A threonine flanked by two glycines marked the site on this target, an HTH deoR-type domain-containing protein. Its loop offered exposed backbone, while nearby helices presented a mixture of charged and nonpolar side chains.

Target sequence: MAVDFYKDRFTEENLKKSGLNERQIKAVIYVKEKRKITNRDYQKEFSVSRQTATRDLTELVEKKLFKLQGTGKRDISYLLRAEQMRHK

Starting antibody Fv: VH: QVQLVQSGAEVKKPGSSVKVSCKASGGTFSDLAISWVRQAPGQGLEWMGGINPESGSTNYAQKFQGRVTITADESTSTAYMELSSLRSEDTAVYYCARTYIMGVDDDEDVWGQGTTVTVSS VL: QSVLTQPPSVSEAPRQRVTISCSGSSSNIDMILFNWYQQLPGKAPKLLIYYNNDRPSGVSDRFSGSKSGTSASLAISGLQSEDEADYYCAALDLGTSSVVFGGGTQLTVL

Predicted structure:
Amino acid sequence: MAVDFYKDRFTEENLKKSGLNERQIKAVIYVKEKRKITNRDYQKEFSVSRQTATRDLTELVEKKLFKLQGTGKRDISYLLRAEQMRHK
Amino acid sequence: QVQLVQSGAEVKKPGSSVKVSCKASGGTFSDLAISWVRQAPGQGLEWMGGINPESGSTNYAQKFQGRVTITADESTSTAYMELSSLRSEDTAVYYCARTYIMGVDDDEDVWGQGTTVTVSS
Amino acid sequence: QSVLTQPPSVSEAPRQRVTISCSGSSSNIDMILFNWYQQLPGKAPKLLIYYNNDRPSGVSDRFSGSKSGTSASLAISGLQSEDEADYYCAALDLGTSSVVFGGGTQLTVL
């Protein structure tokens, strides 16, 4: 199941091994519960600037923990990314 | 697999408008954004804007803001791009595409065949 | 002038490896998630790489992407005559919620 699959990747122990900072770890936990986070949510939740939120969220996407949602909209959401086998 | 079929070539006079259609078939119309990308002869690709067909939300490149209108009709699985106040510089091939950006997690890269719009000087 | 700068052309011999660069402004942290497109003569573009380094189903592993800072690179190994095409990078600008294409690179296989 897709939900069961990415829950295993998103334990606090596994997240600590990924080189994430404390905000980023908490952000993953936040999205496990709330299903999504926006840049504005991140700023409010962690009391950081837009630029810091962008850097943290972008790193989560580049580490394949988050994916973007919201095409054609001004506010982009970040969701957990299910692990997918790369095409061979 | 989704296919995108665009309306036919258009020849227009400066100052007029053109409306290009993009009909989706063989898949789900509302899953991913539809983008419009143009290419002038011998030039590169230029993103014009896009629409989320489910919500109707649009976003436009600043260059085209005020001249482009992108719409979608979910009941006919068709997206439209209208460009007004045409100039000779608008002569290009216009593509619709379900590719890109914030929704590509799995292999949804589909482009229309392109629509040639010629604006006579 | 594109905000993403690509070399106008590159060339390399068959079976060799070529790299195409895509340079964005180092000050624009909102420019993220580089894609690469191949455009064969007379055809619509085709996605090769998304999210900096992911390949869609059906794209050969001869194509690989990478990102370093605000710049991206496409590598093509084992060059074949069928690889002769124009290649475009594209990125999402979160600040404007818009897509930016590079100017394109013409690849010749000699």
């Amino acid at each position: 199941m897709a939900v069961d699959f990415y829950k295993d990747r998103f334990t606090e122990e596994n997240l600590k091994k990924s080189g994430l900072n404390e905000r980023q770890i908490k952000a993953v936990i936040y999205v496990k519960e709330k299903r999504k986070i926006t840049n504005r949510d991140y700023q409010k939740e962690f009391s950081v600037s837009r630029q810091t939120a962008t850097r943290d969220l972008t790193e989560l996407v580049e580490k394949k923990l988050f994916k973007l949602q919201g095409t054609g909209k001004r506010d982009i959401s970040y969701l957990l990314r299910a692990e997918q086998m790369r095409h061979k | 697999q989704v296919q995108l079929v665009q309306s036919g070539a258009e020849v227009k006079k400066p100052g007029s408008s053109v409306k290009v259609s993009c009909k989706a078939s063989g898949g789900t119309f509302s899953d991913l954004a539809i983008s419009w990308v143009r290419q002038a002869p011998g030039q590169g690709l230029e993103w014009m804007g896009g629409i989320n067909p489910e919500s109707g939300s649009t976003n436009y490149a600043q260059k085209f803001q005020g001249r482009v209108t992108i719409t979608a009709d979910e009941s006919t699985s068709t997206a439209y791009m209208e460009l007004s106040s045409l100039r000779s510089e608008d002569t290009a091939v216009y593509y619709c595409a379900r590719t890109y950006i914030m929704g590509v997690d799995d292999d949804e890269d589909v482009w229309g065949q392109g629509t040639t719009v010629t604006v006579s000087s | 002038q594109s905000v993403l700068t690509q070399p106008p052309s590159v060339s390399e011999a068959p079976r060799q490896r070529v790299t195409i660069s895509c340079s964005g402004s180092s000050s624009n942290i909102d420019m993220i998630l580089f894609n690469w497109y191949q455009q064969l003569p007379g055809k619509a573009p085709k996605l090769l790489i998304y999210y900096n380094n992911d390949r869609p189903s059906g794209v050969s592993d001869r194509f690989s992407g990478s990102k370093s800072g605000t710049s991206a690179s496409l590598a093509i190994s084992g060059l074949q005559s069928e690889d002769e095409a124009d290649y475009y990078c594209a990125a999402l600008d979160l600040g404007t919620s818009s897509v930016v294409f590079g100017g394109g690179t013409q690849l010749t296989v000699l």

Every structure was modelled, and each verdict on binding came from computation rather than measurement. Heavy-chain residues carry H:, light-chain residues L: and target residues no prefix, with numbering sequential along each chain.

At the start, H:M102 rested against T71 and H:N59 against G72, while L:L33 and L:Y51 covered V61. Salt bridges joined L:D30 to R50, L:D54 to K64 and R81, L:K67 to E62, and H:D105 to K67. Each round was compared with the reference, the best design up to that point.

In round 1, H:D107N/L:P56A was expected to leave binding about the same. Neither position, in CDR-H3 and CDR-L2 respectively, engaged the target steadily before or after. The bridge from H:D105 to K67 disappeared at no evident cost.

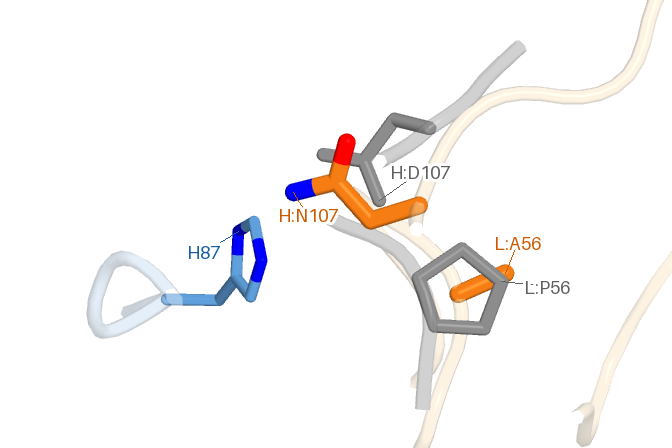
H:D107N/L:P56A near H87, with the old binder overlaid on the new pose; in all close-ups, old side chains are gray, new ones orange and target residues blue. Dashes in these pictures mark polar contacts in a single prediction; the discussion ignores those that don't recur across predictions.

Round 2 brought L:Y51R/L:D54E, which was expected to hurt. The tyrosine had covered V61 and the aspartate had paired with K64 and R81, but the variant could not be placed reliably. Arginine may have been repelled by these basic neighbours, or the longer glutamate may have fitted them poorly.

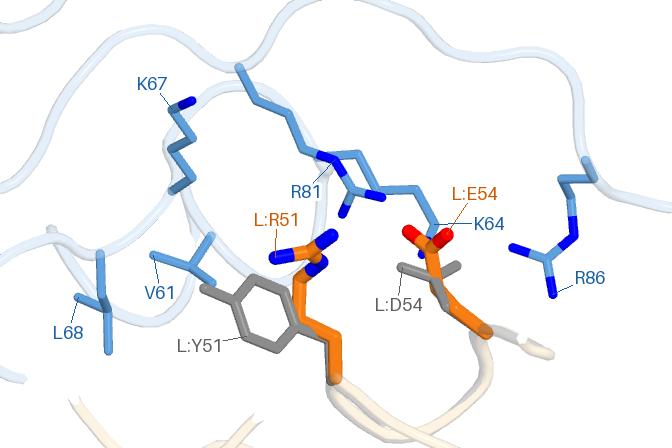
L:Y51R/L:D54E overlaid on the earlier pose, around V61, K64 and R81.

Little change was predicted for L:Y51M/L:S57Q in round 3. Methionine kept the contact with V61, suggesting that nonpolar bulk could substitute for the ring, and position L:57 remained unengaged. The hydrogen bond from L:N53 to K64 and the bridge from L:D54 to R81 were lost. The starting design remained the reference.

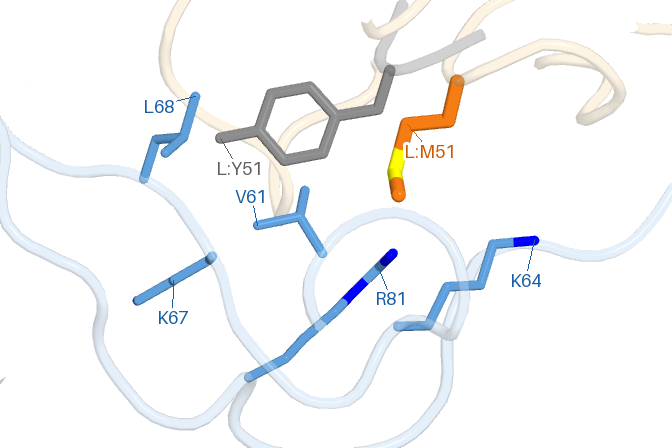
L:Y51M beside V61, K64 and L68.

H:S57A/H:M102F, in round 4, was expected to help and became the reference. In CDR-H2, serine had only grazed K73, whereas alanine settled against D75. In CDR-H3, phenylalanine extended the methionine's contact with T71 to G70, G72 and I76, and H:N59 gained a hydrogen bond to the T71 backbone. Closer coverage of the loop probably mattered, though this round could not divide the credit.

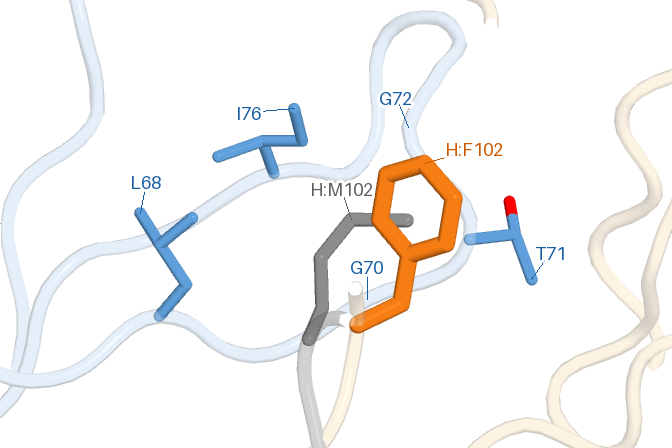
H:M102F with G70, T71, G72 and I76.

Round 5 tested L:L33V/L:L94K, which was expected to hurt badly. L:L33 in CDR-L1 had lain against V61 and L68, while L:L94 in CDR-L3 had brushed T54, I76 and Y78. No dependable pose emerged. Valine may have fallen short of the nonpolar patch, or lysine may have brought charge into a sheltered spot.

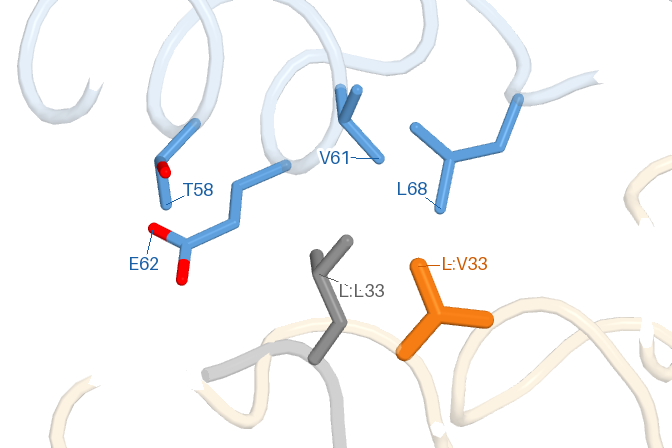
L:L33V near T58, V61, E62 and L68.

L:M31H followed in round 6; it was expected to help and was carried forward. The CDR-L1 methionine had made no lasting contact, but histidine lay against Q51, T54 and R55 and hydrogen-bonded to the Q51 backbone. A flat ring with polar nitrogens plausibly suited this polar helix face. Its neighbours adjusted: L:D30 met R55, L:L33 met E62 and L:L94 met T58, while L:I29 left Q51, L:I32 left T58 and L:L33 left L68.

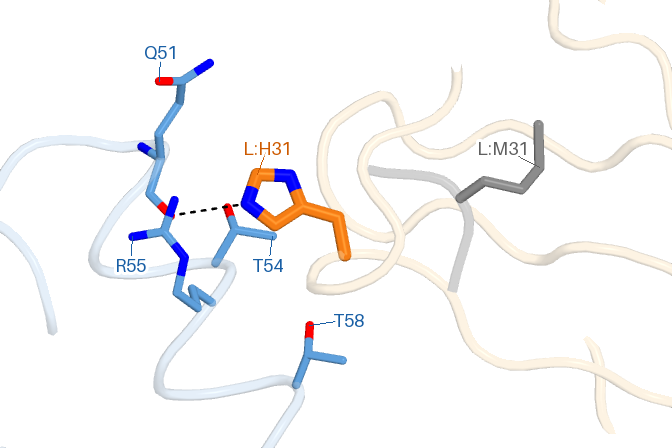
L:M31H with Q51, T54 and R55, the old binder overlaid on the new pose.

In round 7, H:N59F/L:L94S was expected to hurt severely. The asparagine had touched T71 and G72 and bonded to the T71 backbone, and the leucine now sat against T58 and L68. The variant's placement was uncertain. Phenylalanine could not supply that hydrogen bond and serine offered little nonpolar surface, so either could have been responsible.

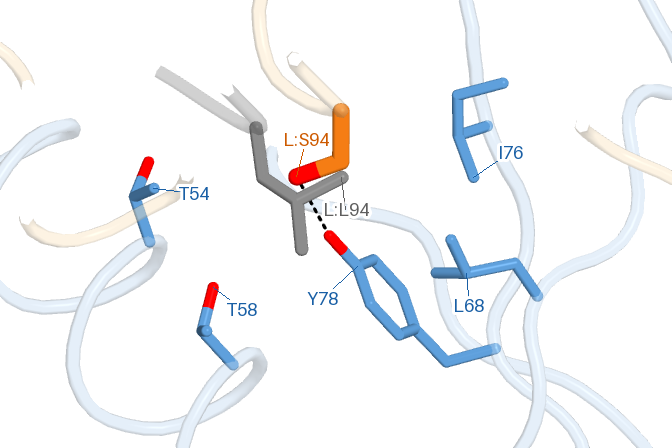
L:L94S among T54, T58, L68 and I76.

Round 8 paired H:Y100E/L:H31I, a combination expected to hurt greatly. Isoleucine kept none of the histidine's contacts, and the pose shifted. L:I29 returned to Q51 and T54 and L:D30 to R50, while H:A57 lost D75, L:D30 lost R55 and L:L33 lost T58. Position H:100 in CDR-H3 had no stable target contact with either side chain.

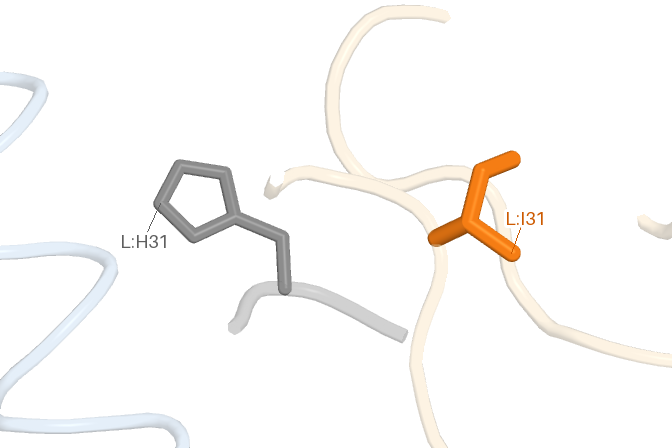
L:H31I, with the old binder overlaid on the new pose and no target residue near enough to draw.

H:I51V was expected to make little difference in round 9. Both side chains at this CDR-H2 position only skimmed T71, so the missing methyl group probably contributed little.

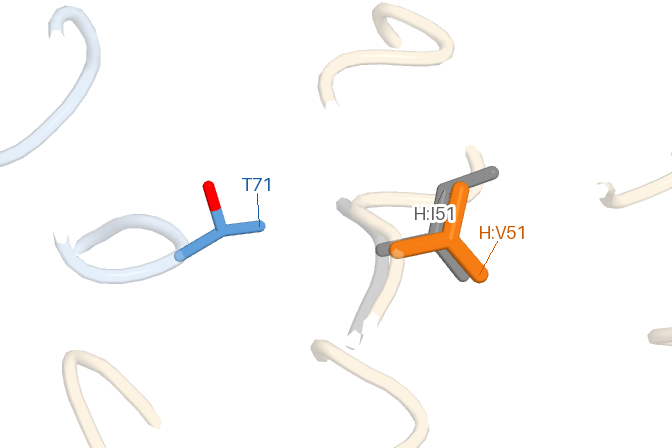
H:I51V beside T71.

For round 10, H:D107G/L:L33Y was expected to hurt substantially. In the current reference, H:D107 formed a salt bridge with R86, and L:L33 fitted against T58, V61 and E62. The variant had no trustworthy pose. Glycine removed the charge and could have loosened CDR-H3, while tyrosine may have crowded the helix.

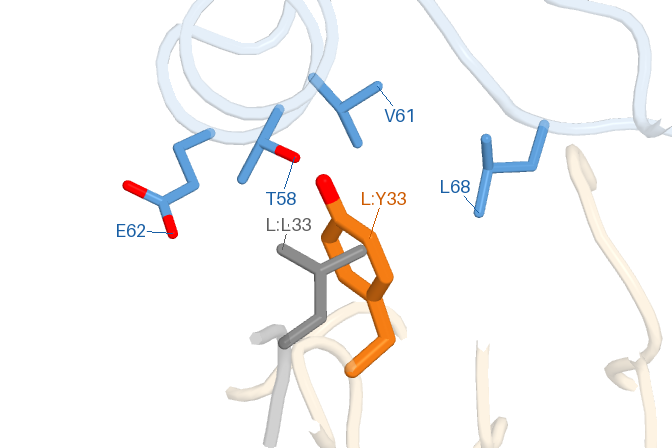
L:L33Y with T58, V61, E62 and L68.

Round 11, H:I51L/H:Y100F, left predicted binding essentially level. Leucine skimmed T71 as isoleucine had, and phenylalanine stayed clear of the target, so the tyrosine hydroxyl seemed dispensable. H:D105 regained its bridge to K67, while L:S97 lost a hydrogen bond to the K73 backbone.

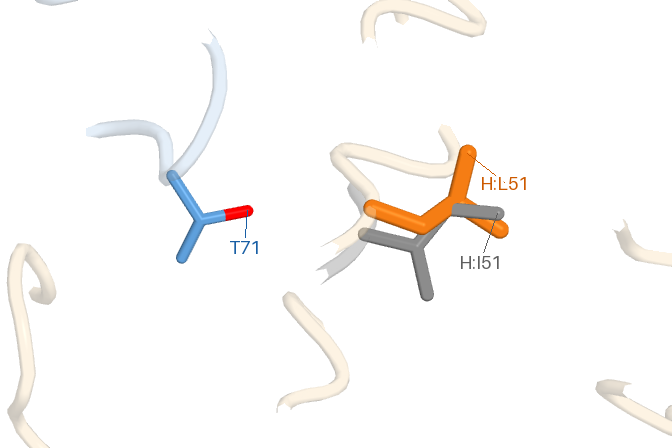
H:I51L beside T71.

The reversion H:F102M in round 12 was expected neither to help nor to hurt. Methionine touched T71 and I76 just as phenylalanine did in the reference, although the bond from L:S97 to K73 again lapsed. The ring was apparently unnecessary in this background, which cautioned against crediting it alone for round 4. The reference kept phenylalanine.

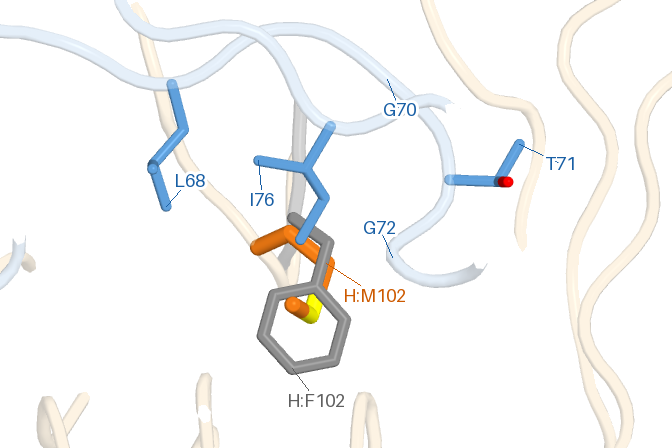
H:F102M with T71 and I76.

Round 13 took L:H31I alone, and it was expected to hurt. The contacts with Q51, T54 and R55 vanished and the pose shifted again, with L:L33 leaving T58 and E62. Like methionine, isoleucine lacked a polar ring, which supported the idea that histidine anchored this region. The larger loss in round 8 suggested an added cost from H:Y100E, although that residue's contacts did not explain it.

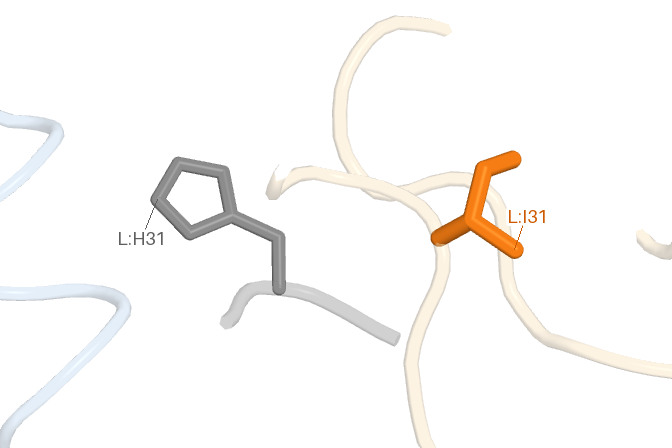
L:H31I after overlaying the old binder on the new pose, with no target residue in drawing range.

With H:D105E/L:Y50I in round 14, binding was expected to hold roughly steady. The aspartate's hydrogen bond to Q69 gave way to a faint contact with K67. The framework tyrosine had hydrogen-bonded to R81, which isoleucine merely brushed. Neither bond appeared essential.

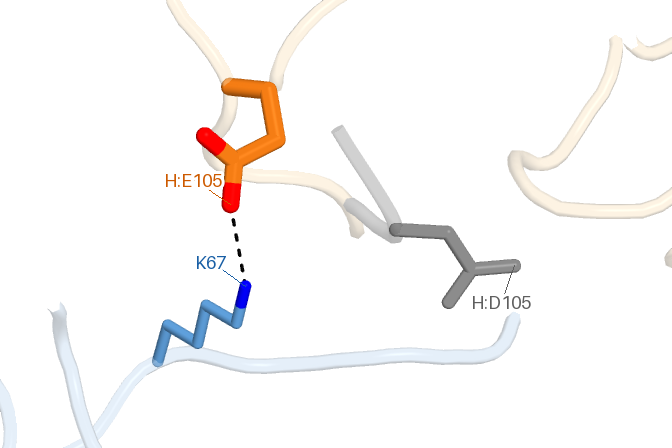
H:D105E near K67, with the old binder overlaid on the new pose.

L:P56W, in round 15, was expected to hurt. Neither residue held a target contact, leaving the cause unclear. Since alanine had been tolerated here in round 1, the bulk of tryptophan was a likelier problem than the loss of proline.

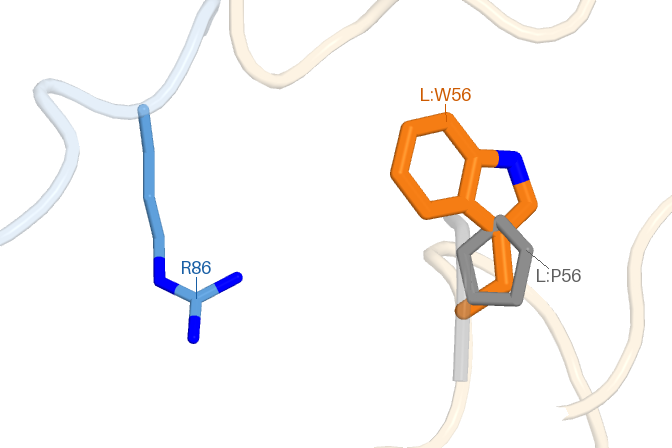
L:P56W near R86.

In round 16, H:A33V/L:S97P was expected to help greatly and became the reference. In CDR-H1, valine pressed against G70 and T71, which alanine had scarcely reached. In CDR-L3, proline gave up the serine's hydrogen bond to the K73 backbone but kept contact with G72 and K73 and added I76. H:N52 closed onto G70 and D75, while H:N59 lost its bond to T71. A snugger fit around the loop seemed to outweigh the lost hydrogen bonds, though neither mutation was tested alone.

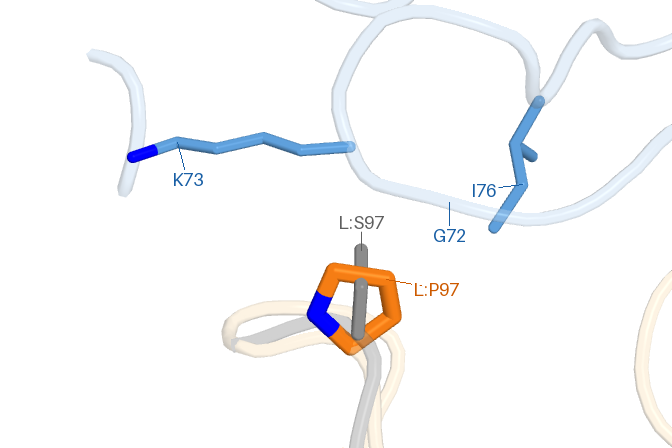
L:S97P with G72, K73 and I76.

This was the best design overall, predicted to bind far better than the start and modelled with a confident interface. It carried H:A33V/H:S57A/H:M102F/L:M31H/L:S97P.

Final sequence: VH: QVQLVQSGAEVKKPGSSVKVSCKASGGTFSDLVISWVRQAPGQGLEWMGGINPESGATNYAQKFQGRVTITADESTSTAYMELSSLRSEDTAVYYCARTYIFGVDDDEDVWGQGTTVTVSS VL: QSVLTQPPSVSEAPRQRVTISCSGSSSNIDHILFNWYQQLPGKAPKLLIYYNNDRPSGVSDRFSGSKSGTSASLAISGLQSEDEADYYCAALDLGTPSVVFGGGTQLTVL

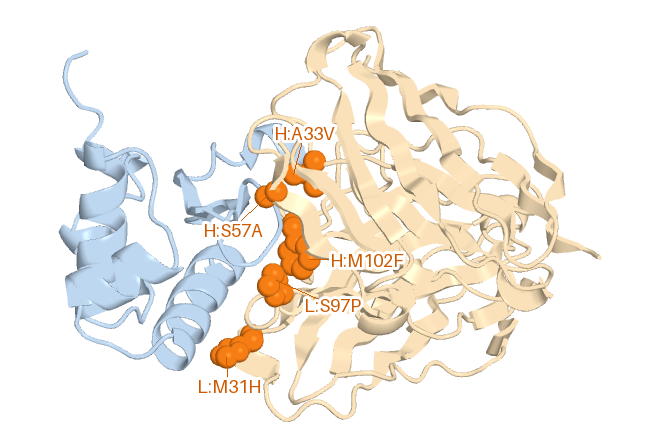
The final complex, with the target pale blue, the binder pale orange and side chains that differ from the start shown as orange spheres.

The predictions favored a close, largely nonpolar fit around the loop from G70 to I76: compact residues at H:33, H:57 and L:97, and phenylalanine or methionine at H:102. H:N52 and H:S55 supplied hydrogen bonds to D75, and H:N59 lay against T71 and G72. On the helix, the clearest single preference was histidine at L:31, facing Q51, T54 and R55. The models also favored keeping leucine at L:33 and L:94 over T58, V61 and L68, an uncharged, sizeable residue at L:51, and aspartate at L:54 for K64 and R81, although this evidence came from paired mutations.

Position H:51 tolerated aliphatic swaps, and the bonds made by H:D105 and L:Y50 appeared expendable. The predictions argued against isoleucine at L:31 and tryptophan at L:56 and, less directly, against new charge at H:100, L:51 or L:94, a bulky ring at H:59, or resizing either leucine.